Researcher: The starting design is a 79-residue minibinder against a NUDIX hydrolase from Rhodomicrobium.

Target sequence: MSSFYPRAGVSIAVFRGSAVLLVRRGKAPYAGMWSLPGGAVLLGETAREAAGRELFEETGFLASALTLGDVADALARDDEGAVAVHYMIAVFAAEDVTGVLAAGGDAAEARFFTDEQRVRLVCTPGLETAIGNAKAALSKGSS

Starting binder: QTVQEQLLYNLRKGTPKGLEAAIRQVEAILKAADDDDDEVLNVSLSEEDLEEFRVALKELKKYEGKPSYDLRPIEEVFQ

Structure prediction before any mutation:
């Protein structure tokens, strides 16, 4: 039986100064495009646990703290109007990470980009809103 | 709290990608420490920490490509 429910996902915006960590997607949908590290929540995980796991698996980084910055919807319909993709995504923000950046898992590449560097990238839909909301959440948490 | 504790936490999730990522991360940490690359490392690691990572890498690689692994020897290395 097909599910009538959206899937739960997470994304993590890691900031280092004015730069944000992006990964290049290795598989469909949007293969070759840049996005935040992230993925599906596994059965038995909280969203925060999934965010830490996906960040580690795709980039090697370990975040000391994750701040919730957004809940985004990834919703797409096919040509007949039927739902083809539906995720509810918790977008987390982080600053203080340890470890050595090492792209892996479903990420083909991982790199920090400044705002200026990011303008030239082919990015997944909704990326700029997610980055902005995540950055704003960190500013409120640090006051 | 420590890099070792965070690595163990992720290894306890038990995903195949977690083991692969742990091996990559330990290899990358050891390479960065060997290169004295302060920009790459975001934490100060002692010689004791580095020795723990060397031994842990040896234990982790025993399970590379296998369907399961015994975490107990790795936990003992980081204690």
């Amino acid at each position: 039986m097909s599910s009538f429910y959206p899937r739960a996902g997470v994304s993590i915006a890691v900031f280092r100064g004015s730069a944000v960590l992006l990964v290049r997607r290795g598989k469909a949908p949007y293969a070759g495009m840049w996005s935040l590290p992230g993925g599906a929540v596994l059965l038995g995980e909280t969203a925060r646990e999934a965010a830490g796991r996906e960040l580690f698996e795709e980039t090697g980084f370990l975040a000391s703290a994750l701040t919730l910055g957004d809940v985004a919807d990834a919703l797409a319909r096919d040509d007949e109007g039927a739902v083809a993709v539906h995720y509810m995504i918790a977008v987390f923000a982080a600053e203080d990470v340890t470890g050595v950046l090492a792209a892996g898992g479903d990420a083909a590449e991982a790199r920090f980009f400044t705002d200026e560097q990011r303008v030239r990238l082919v990015c997944t839909p909704g990326l700029e809103t997610a980055i902005g909301n995540a950055k704003a959440a960190l500013s409120k948490g640090s006051s | 709290q420590t890099v070792q504790e965070q690595l163990l936490y992720n290894l306890r999730k038990g995903t195949p990608k977690g083991l692969e990522a742990a091996i990559r991360q330990v290899e990358a940490i050891l390479k960065a420490a060997d290169d004295d690359d302060d920009e790459v490392l975001n934490v100060s690691l002692s010689e004791e920490d580095l020795e723990e990572f060397r031994v842990a890498l040896k234990e982790l690689k025993k399970y590379e490509g296998k369907p399961s692994y015994d975490l107990r020897p790795i936990e003992e290395v980081f204690q």

How does it sit on the target?

Modeller: Every structure and binding effect here is computed, not measured. Two binder helices meet target Phe56, using Leu7 and Asn10 from the first and Ala21, Ala22 and Gln25 from the second. Binder Lys13 and Lys17 form salt bridges with target Glu45 and Asp106, while a binder loop carrying Val40, Asn42 and Val43 runs beside target residues 97 to 100.

Researcher: Is it true that Gln6→Leu in the binder's first helix would leave binding unaffected?

Modeller: No, predicted binding rises sharply, and this design becomes the template. Both side chains lie against target Leu62, but leucine probably makes a better nonpolar partner. Binder Leu7 also reaches that leucine, while binder Gln25 loses touch with target Phe56.

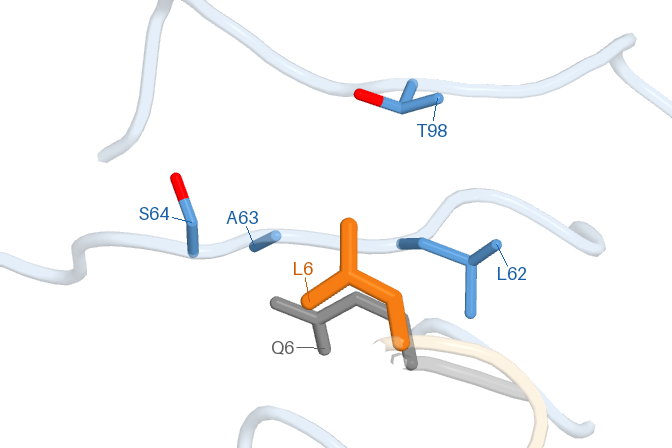
Gln6→Leu, with the old side chain gray, the new one orange, and target Leu62, Ser64 and Thr98 blue. Here and below, any dashes link polar atoms that lie close in one sampled model; the text follows the consensus of the predictions, so the two can differ.

Researcher: Is Asn10→Leu, one turn along, harmful or helpful to the complex?

Modeller: Very harmful, by prediction. Asparagine rests against target Phe56, whereas the leucine design cannot be placed reliably. Leucine might seem suited to an aromatic neighbour, and the contacts leave the loss unexplained.

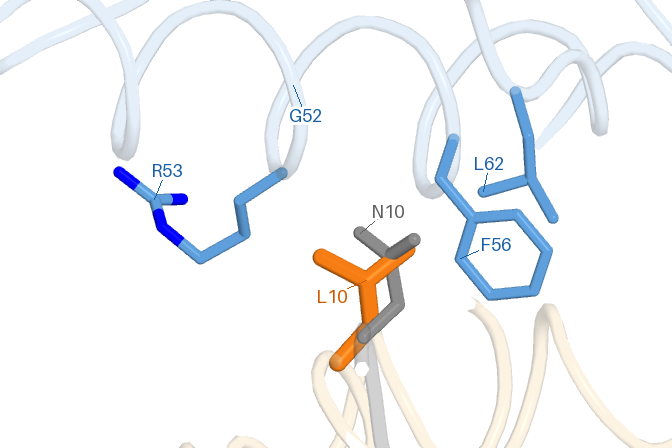
Asn10→Leu with target Arg53, Phe56 and Leu62.

Researcher: Would you label Leu7→Trp a gain, a loss or neutral?

Modeller: A large predicted loss. Binder Leu7 touches target Phe56 and Leu62, but tryptophan keeps no consistent contact. Its double ring may be too bulky for this spot.

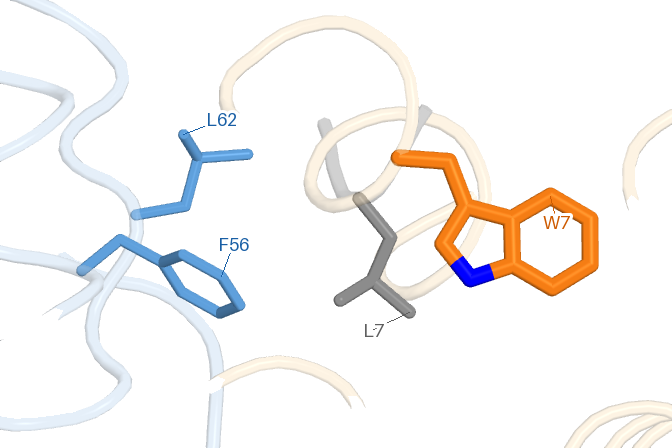
Leu7→Trp with target Phe56 and Leu62.

Researcher: Is the design with Gln25→Ser, in the second helix, going to bind worse?

Modeller: Yes, it is predicted to be far worse. Glutamine hydrogen-bonds to the backbone of target Gly60 and Val100 and lies against Gly99 and Val100. The serine design has no dependable placement, plausibly because serine is too short to bridge those loops.

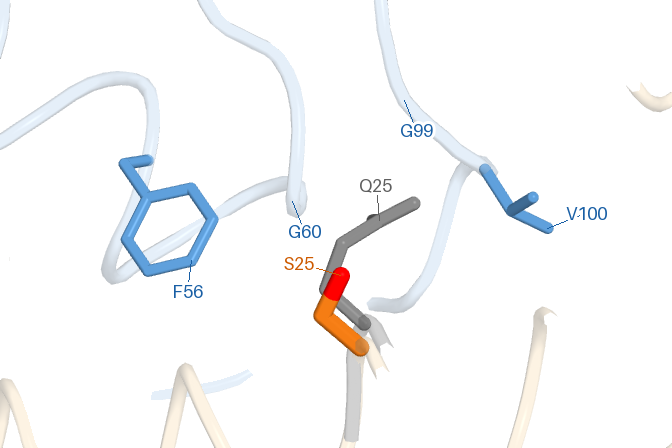
Gln25→Ser with target Gly60, Gly99 and Val100.

Researcher: Is the Leu7→Ile design predicted to be the better binder?

Modeller: No, it is predicted to be much worse. Isoleucine holds neither of leucine's contacts with target Phe56 and Leu62. With tryptophan also losing, shape seems to matter beyond hydrophobicity.

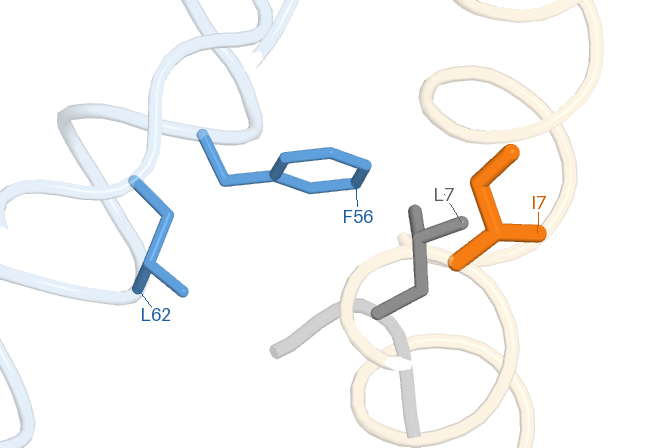
Leu7→Ile with target Phe56 and Leu62.

Researcher: Which direction does affinity move with Ala21→Lys and Val40→Trp together?

Modeller: Steeply downward, as modelled. In the template, binder Ala21 nestles against target Phe56 and Glu57, and binder Val40 against target Val100. The new design has no trustworthy arrangement. Either larger side chain could crowd the interface, so neither takes the blame alone.

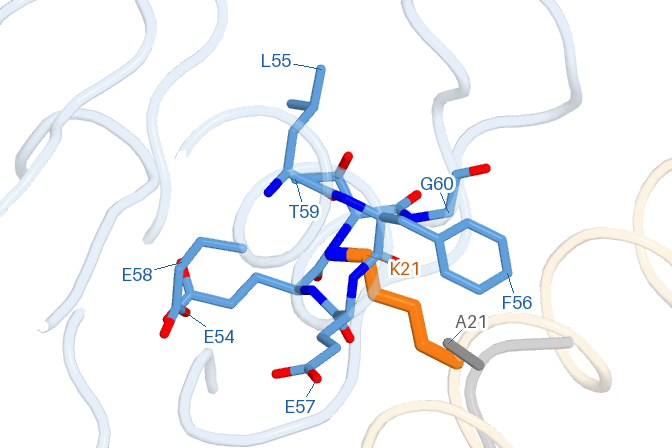
Ala21→Lys, laid onto the earlier design's pose, with target Phe56, Glu57 and Gly60.

Researcher: Would Ala21→Val alone leave binding unaffected?

Modeller: No, computed binding drops sharply. Valine keeps alanine's contacts, and binder Val43 gains target Thr98. However, binder Leu7 loses target Leu62, binder Lys17 loses target Glu57, and binder Lys13 loses the template's salt bridge to target Glu49. The branched side chain may nudge both helices out of position.

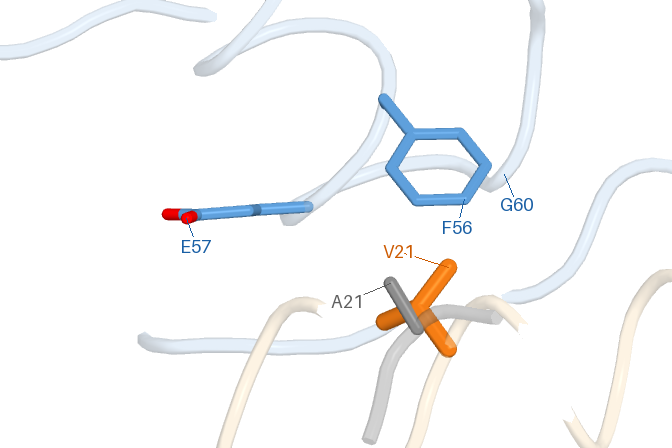
Ala21→Val with target Phe56, Glu57 and Gly60.

Researcher: Does Asn10→Gln harm or help the complex?

Modeller: It is predicted to help, and joins Leu6 in the template. Glutamine keeps the contact with target Phe56 and adds Leu62, presumably because it is one carbon longer. The gain comes despite losing the salt bridge between binder Lys13 and target Glu49.

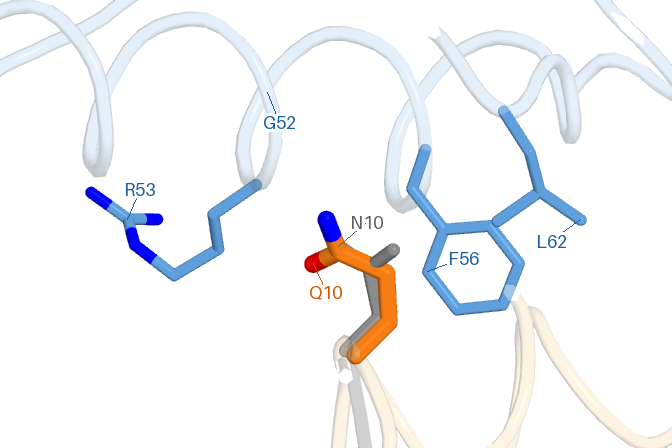
Asn10→Gln with target Phe56 and Leu62.

Researcher: Gain, loss or neutral for Lys13→Tyr, in the first helix?

Modeller: A predicted loss. Lysine lies along target Arg53, while tyrosine only grazes target Glu49. A flexible, positive side chain probably suits the nearby glutamates better than a stiff, uncharged ring.

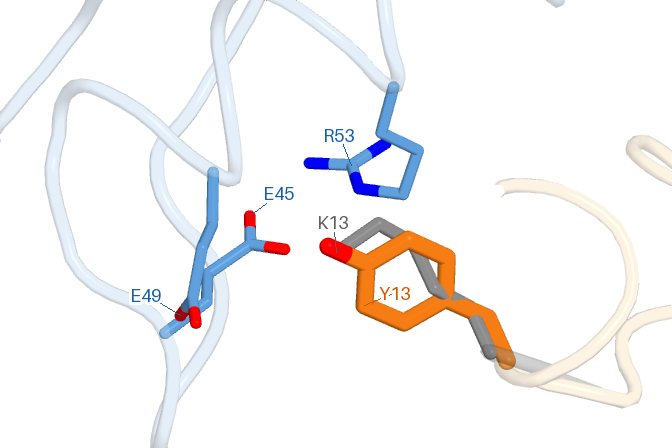
Lys13→Tyr with target Glu45, Glu49 and Arg53.

Researcher: Is the Gln25→His design going to bind worse?

Modeller: Yes, far worse in the prediction. Histidine hydrogen-bonds to the backbone of target Phe56, Glu57 and Gly60, but gives up glutamine's hold on Gly99 and Val100. Binder Arg24 also loses target Gly104. Taken with serine, this suggests that spanning from target Gly60 to Val100 is what matters.

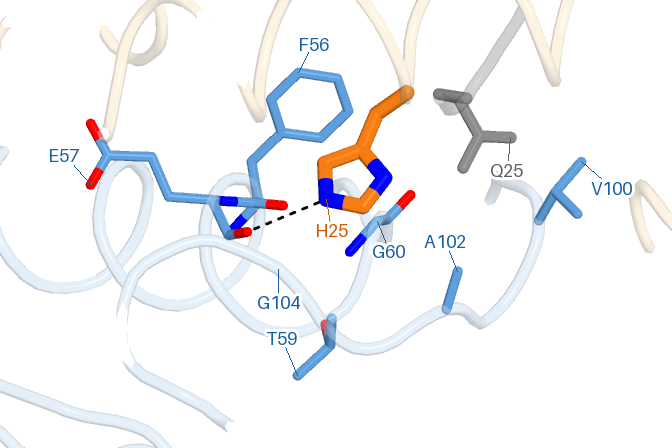
Gln25→His with target Phe56, Glu57, Gly60 and Val100.

Researcher: Is Ala32→Val, further along the second helix, predicted to make a better binder?

Modeller: No, it is predicted to be comparable, so the template keeps alanine. Valine turns a glancing touch on target Val100 into fuller contact, apparently too peripheral to matter.

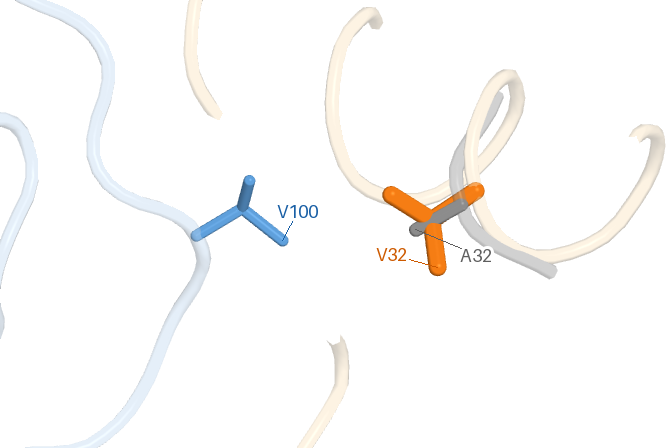
Ala32→Val with target Val100.

Researcher: Which way does affinity move with Gln10→Ile?

Modeller: Predicted affinity falls a long way. Isoleucine keeps target Phe56 but trades Leu62 for Arg53. Contacts appear elsewhere, including a hydrogen bond from binder Tyr9 to target Glu45, yet binder Leu6, Lys13 and Arg24 lose target Thr98, Arg53 and Gly104, respectively. The binder may be seated less favorably, and as with leucine, added hydrophobicity does not pay.

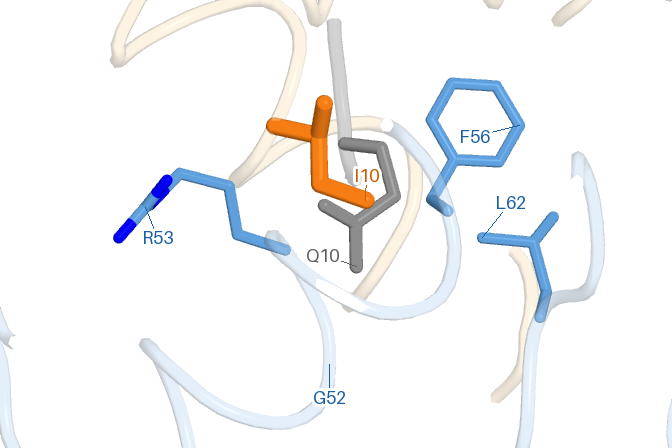
Gln10→Ile with target Arg53, Phe56 and Leu62.

Researcher: Is it true that the reversal Leu6→Gln would leave binding unaffected?

Modeller: Yes, predicted binding is essentially unchanged, and the template retains leucine. Glutamine still touches target Leu62 but drops Ser64 and Thr98. Leucine's large advantage is seen with Asn10 in the binder, so perhaps Gln10, which also reaches target Leu62, now compensates.

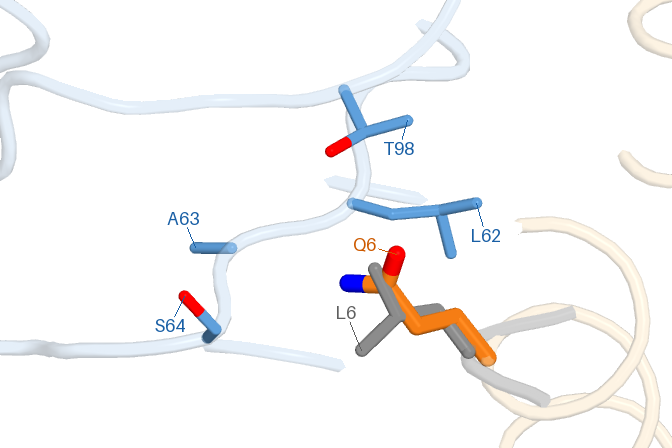
Leu6→Gln with target Leu62, Ser64 and Thr98.

Researcher: Are Gly18→Ile and Val40→Ala together harmful or helpful?

Modeller: Helpful, by prediction, and both enter the template. In the second helix, glycine hardly reaches target Phe56 and Glu57, whereas isoleucine settles against the Phe56 ring. In the loop, alanine loosens valine's contact with target Val100. Binder Gln25 regains target Phe56, and binder Thr15 loses its hydrogen bond to target Glu57. Better covering of the ring is a plausible cause, but neither replacement is assessed alone.

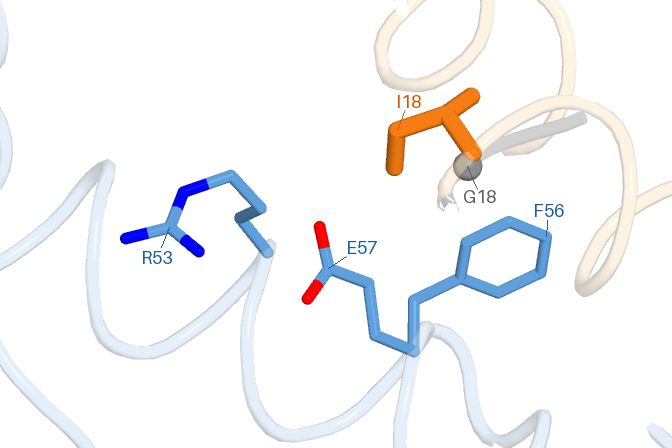
Gly18→Ile with target Arg53, Phe56 and Glu57.

Researcher: How would you label Ala21→Trp: gain, loss or neutral?

Modeller: A heavy loss in modelled binding. Alanine touches just target Phe56, while tryptophan hydrogen-bonds to its backbone and spreads over Glu57, Gly60, Ala102 and Gly104. Despite further new contacts, binder Leu6, Lys17 and Ala22 lose target Thr98, Glu57 and Phe56, respectively. Bulk here probably disturbs the helix's close fit.

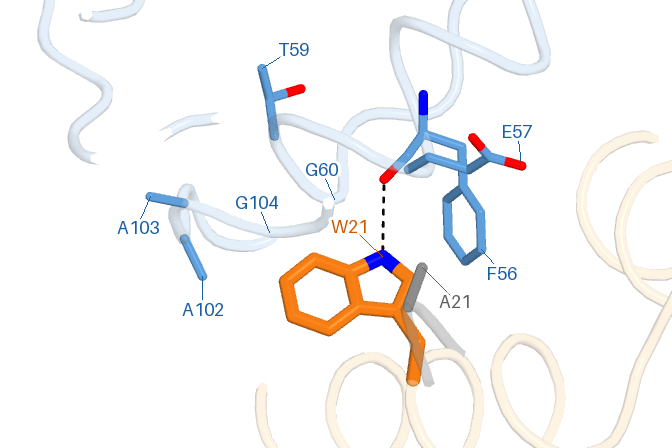
Ala21→Trp with target Phe56, Glu57, Ala102 and Gly104.

Researcher: Will the design combining Leu6→Gln and Gln10→Phe bind worse?

Modeller: Yes, it is expected to bind far worse. Binder Gln6 keeps target Leu62 and hydrogen-bonds to Thr98 but leaves Ser64. Binder Phe10 extends beyond target Phe56 to Gly52, Arg53 and Leu62. Meanwhile, binder Val3 loses target Thr98, and binder Asn42 its bond to target Gly99. The earlier neutral reversal casts suspicion on phenylalanine, though that comparison uses a different template.

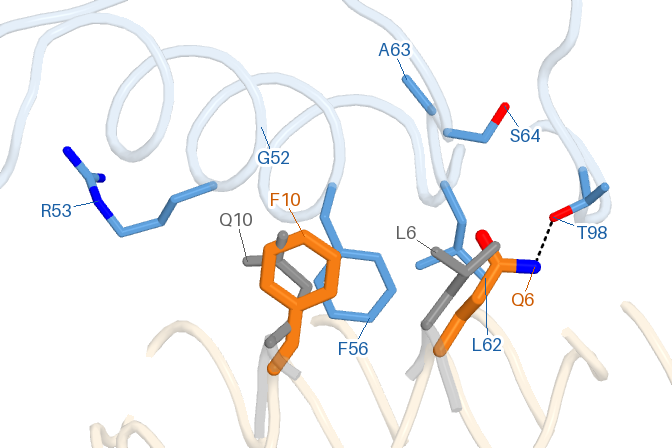
Leu6→Gln and Gln10→Phe with target Phe56, Leu62 and Thr98.

Researcher: Is the design with Ala21→Thr and Asn42→Asp predicted to be better?

Modeller: No, it is predicted to be worse. Threonine still touches target Phe56, while aspartate exchanges backbone hydrogen bonds with target Val97 and Gly99 for a salt bridge to target Arg16. Binder Leu41 gains target Gly99 and Val100, but binder Ala22 loses target Phe56, and binder Arg24 its bond to target Glu57. Either replacement could be responsible.

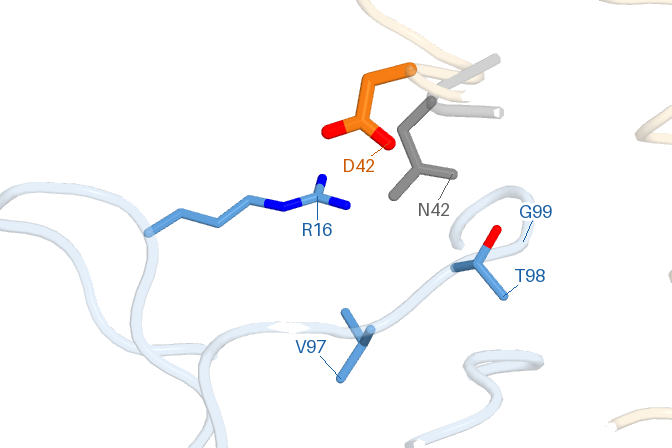
Asn42→Asp with target Arg16, Val97 and Gly99.

Researcher: Which design is best overall?

Modeller: The one carrying Gln6→Leu, Asn10→Gln, Gly18→Ile and Val40→Ala. It is predicted to bind far better than the start, with a confidently modelled interface.

Its sequence: QTVQELLLYQLRKGTPKILEAAIRQVEAILKAADDDDDEALNVSLSEEDLEEFRVALKELKKYEGKPSYDLRPIEEVFQ

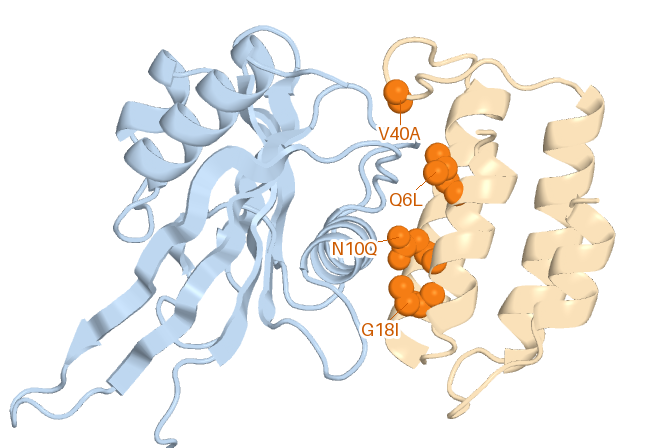
The final complex, with the target pale blue, the binder pale orange, and side chains that differ from the start as orange spheres.

Researcher: What does this target want from a binder?

Modeller: The predictions favor a snug, largely nonpolar fit around target Phe56 and Leu62. On the binder's first helix, that means leucine at 7 and glutamine at 10, with leucine at 6 mattering less once Gln10 is present, and lysine preferred to tyrosine at 13. The second helix does best with a small alanine at 21 and with glutamine at 25 bridging the backbone of target Gly60 and Val100. Binder Ile18 and Ala40 are favored as a pair, and the best design keeps Asn42 bonded to the target's backbone.

The predictions argue against enlarging binder position 21, putting tryptophan or isoleucine at 7, serine or histidine at 25, or hydrophobic side chains at 10. Extra contacts at one position appear to be worth little when they unseat the rest of the interface.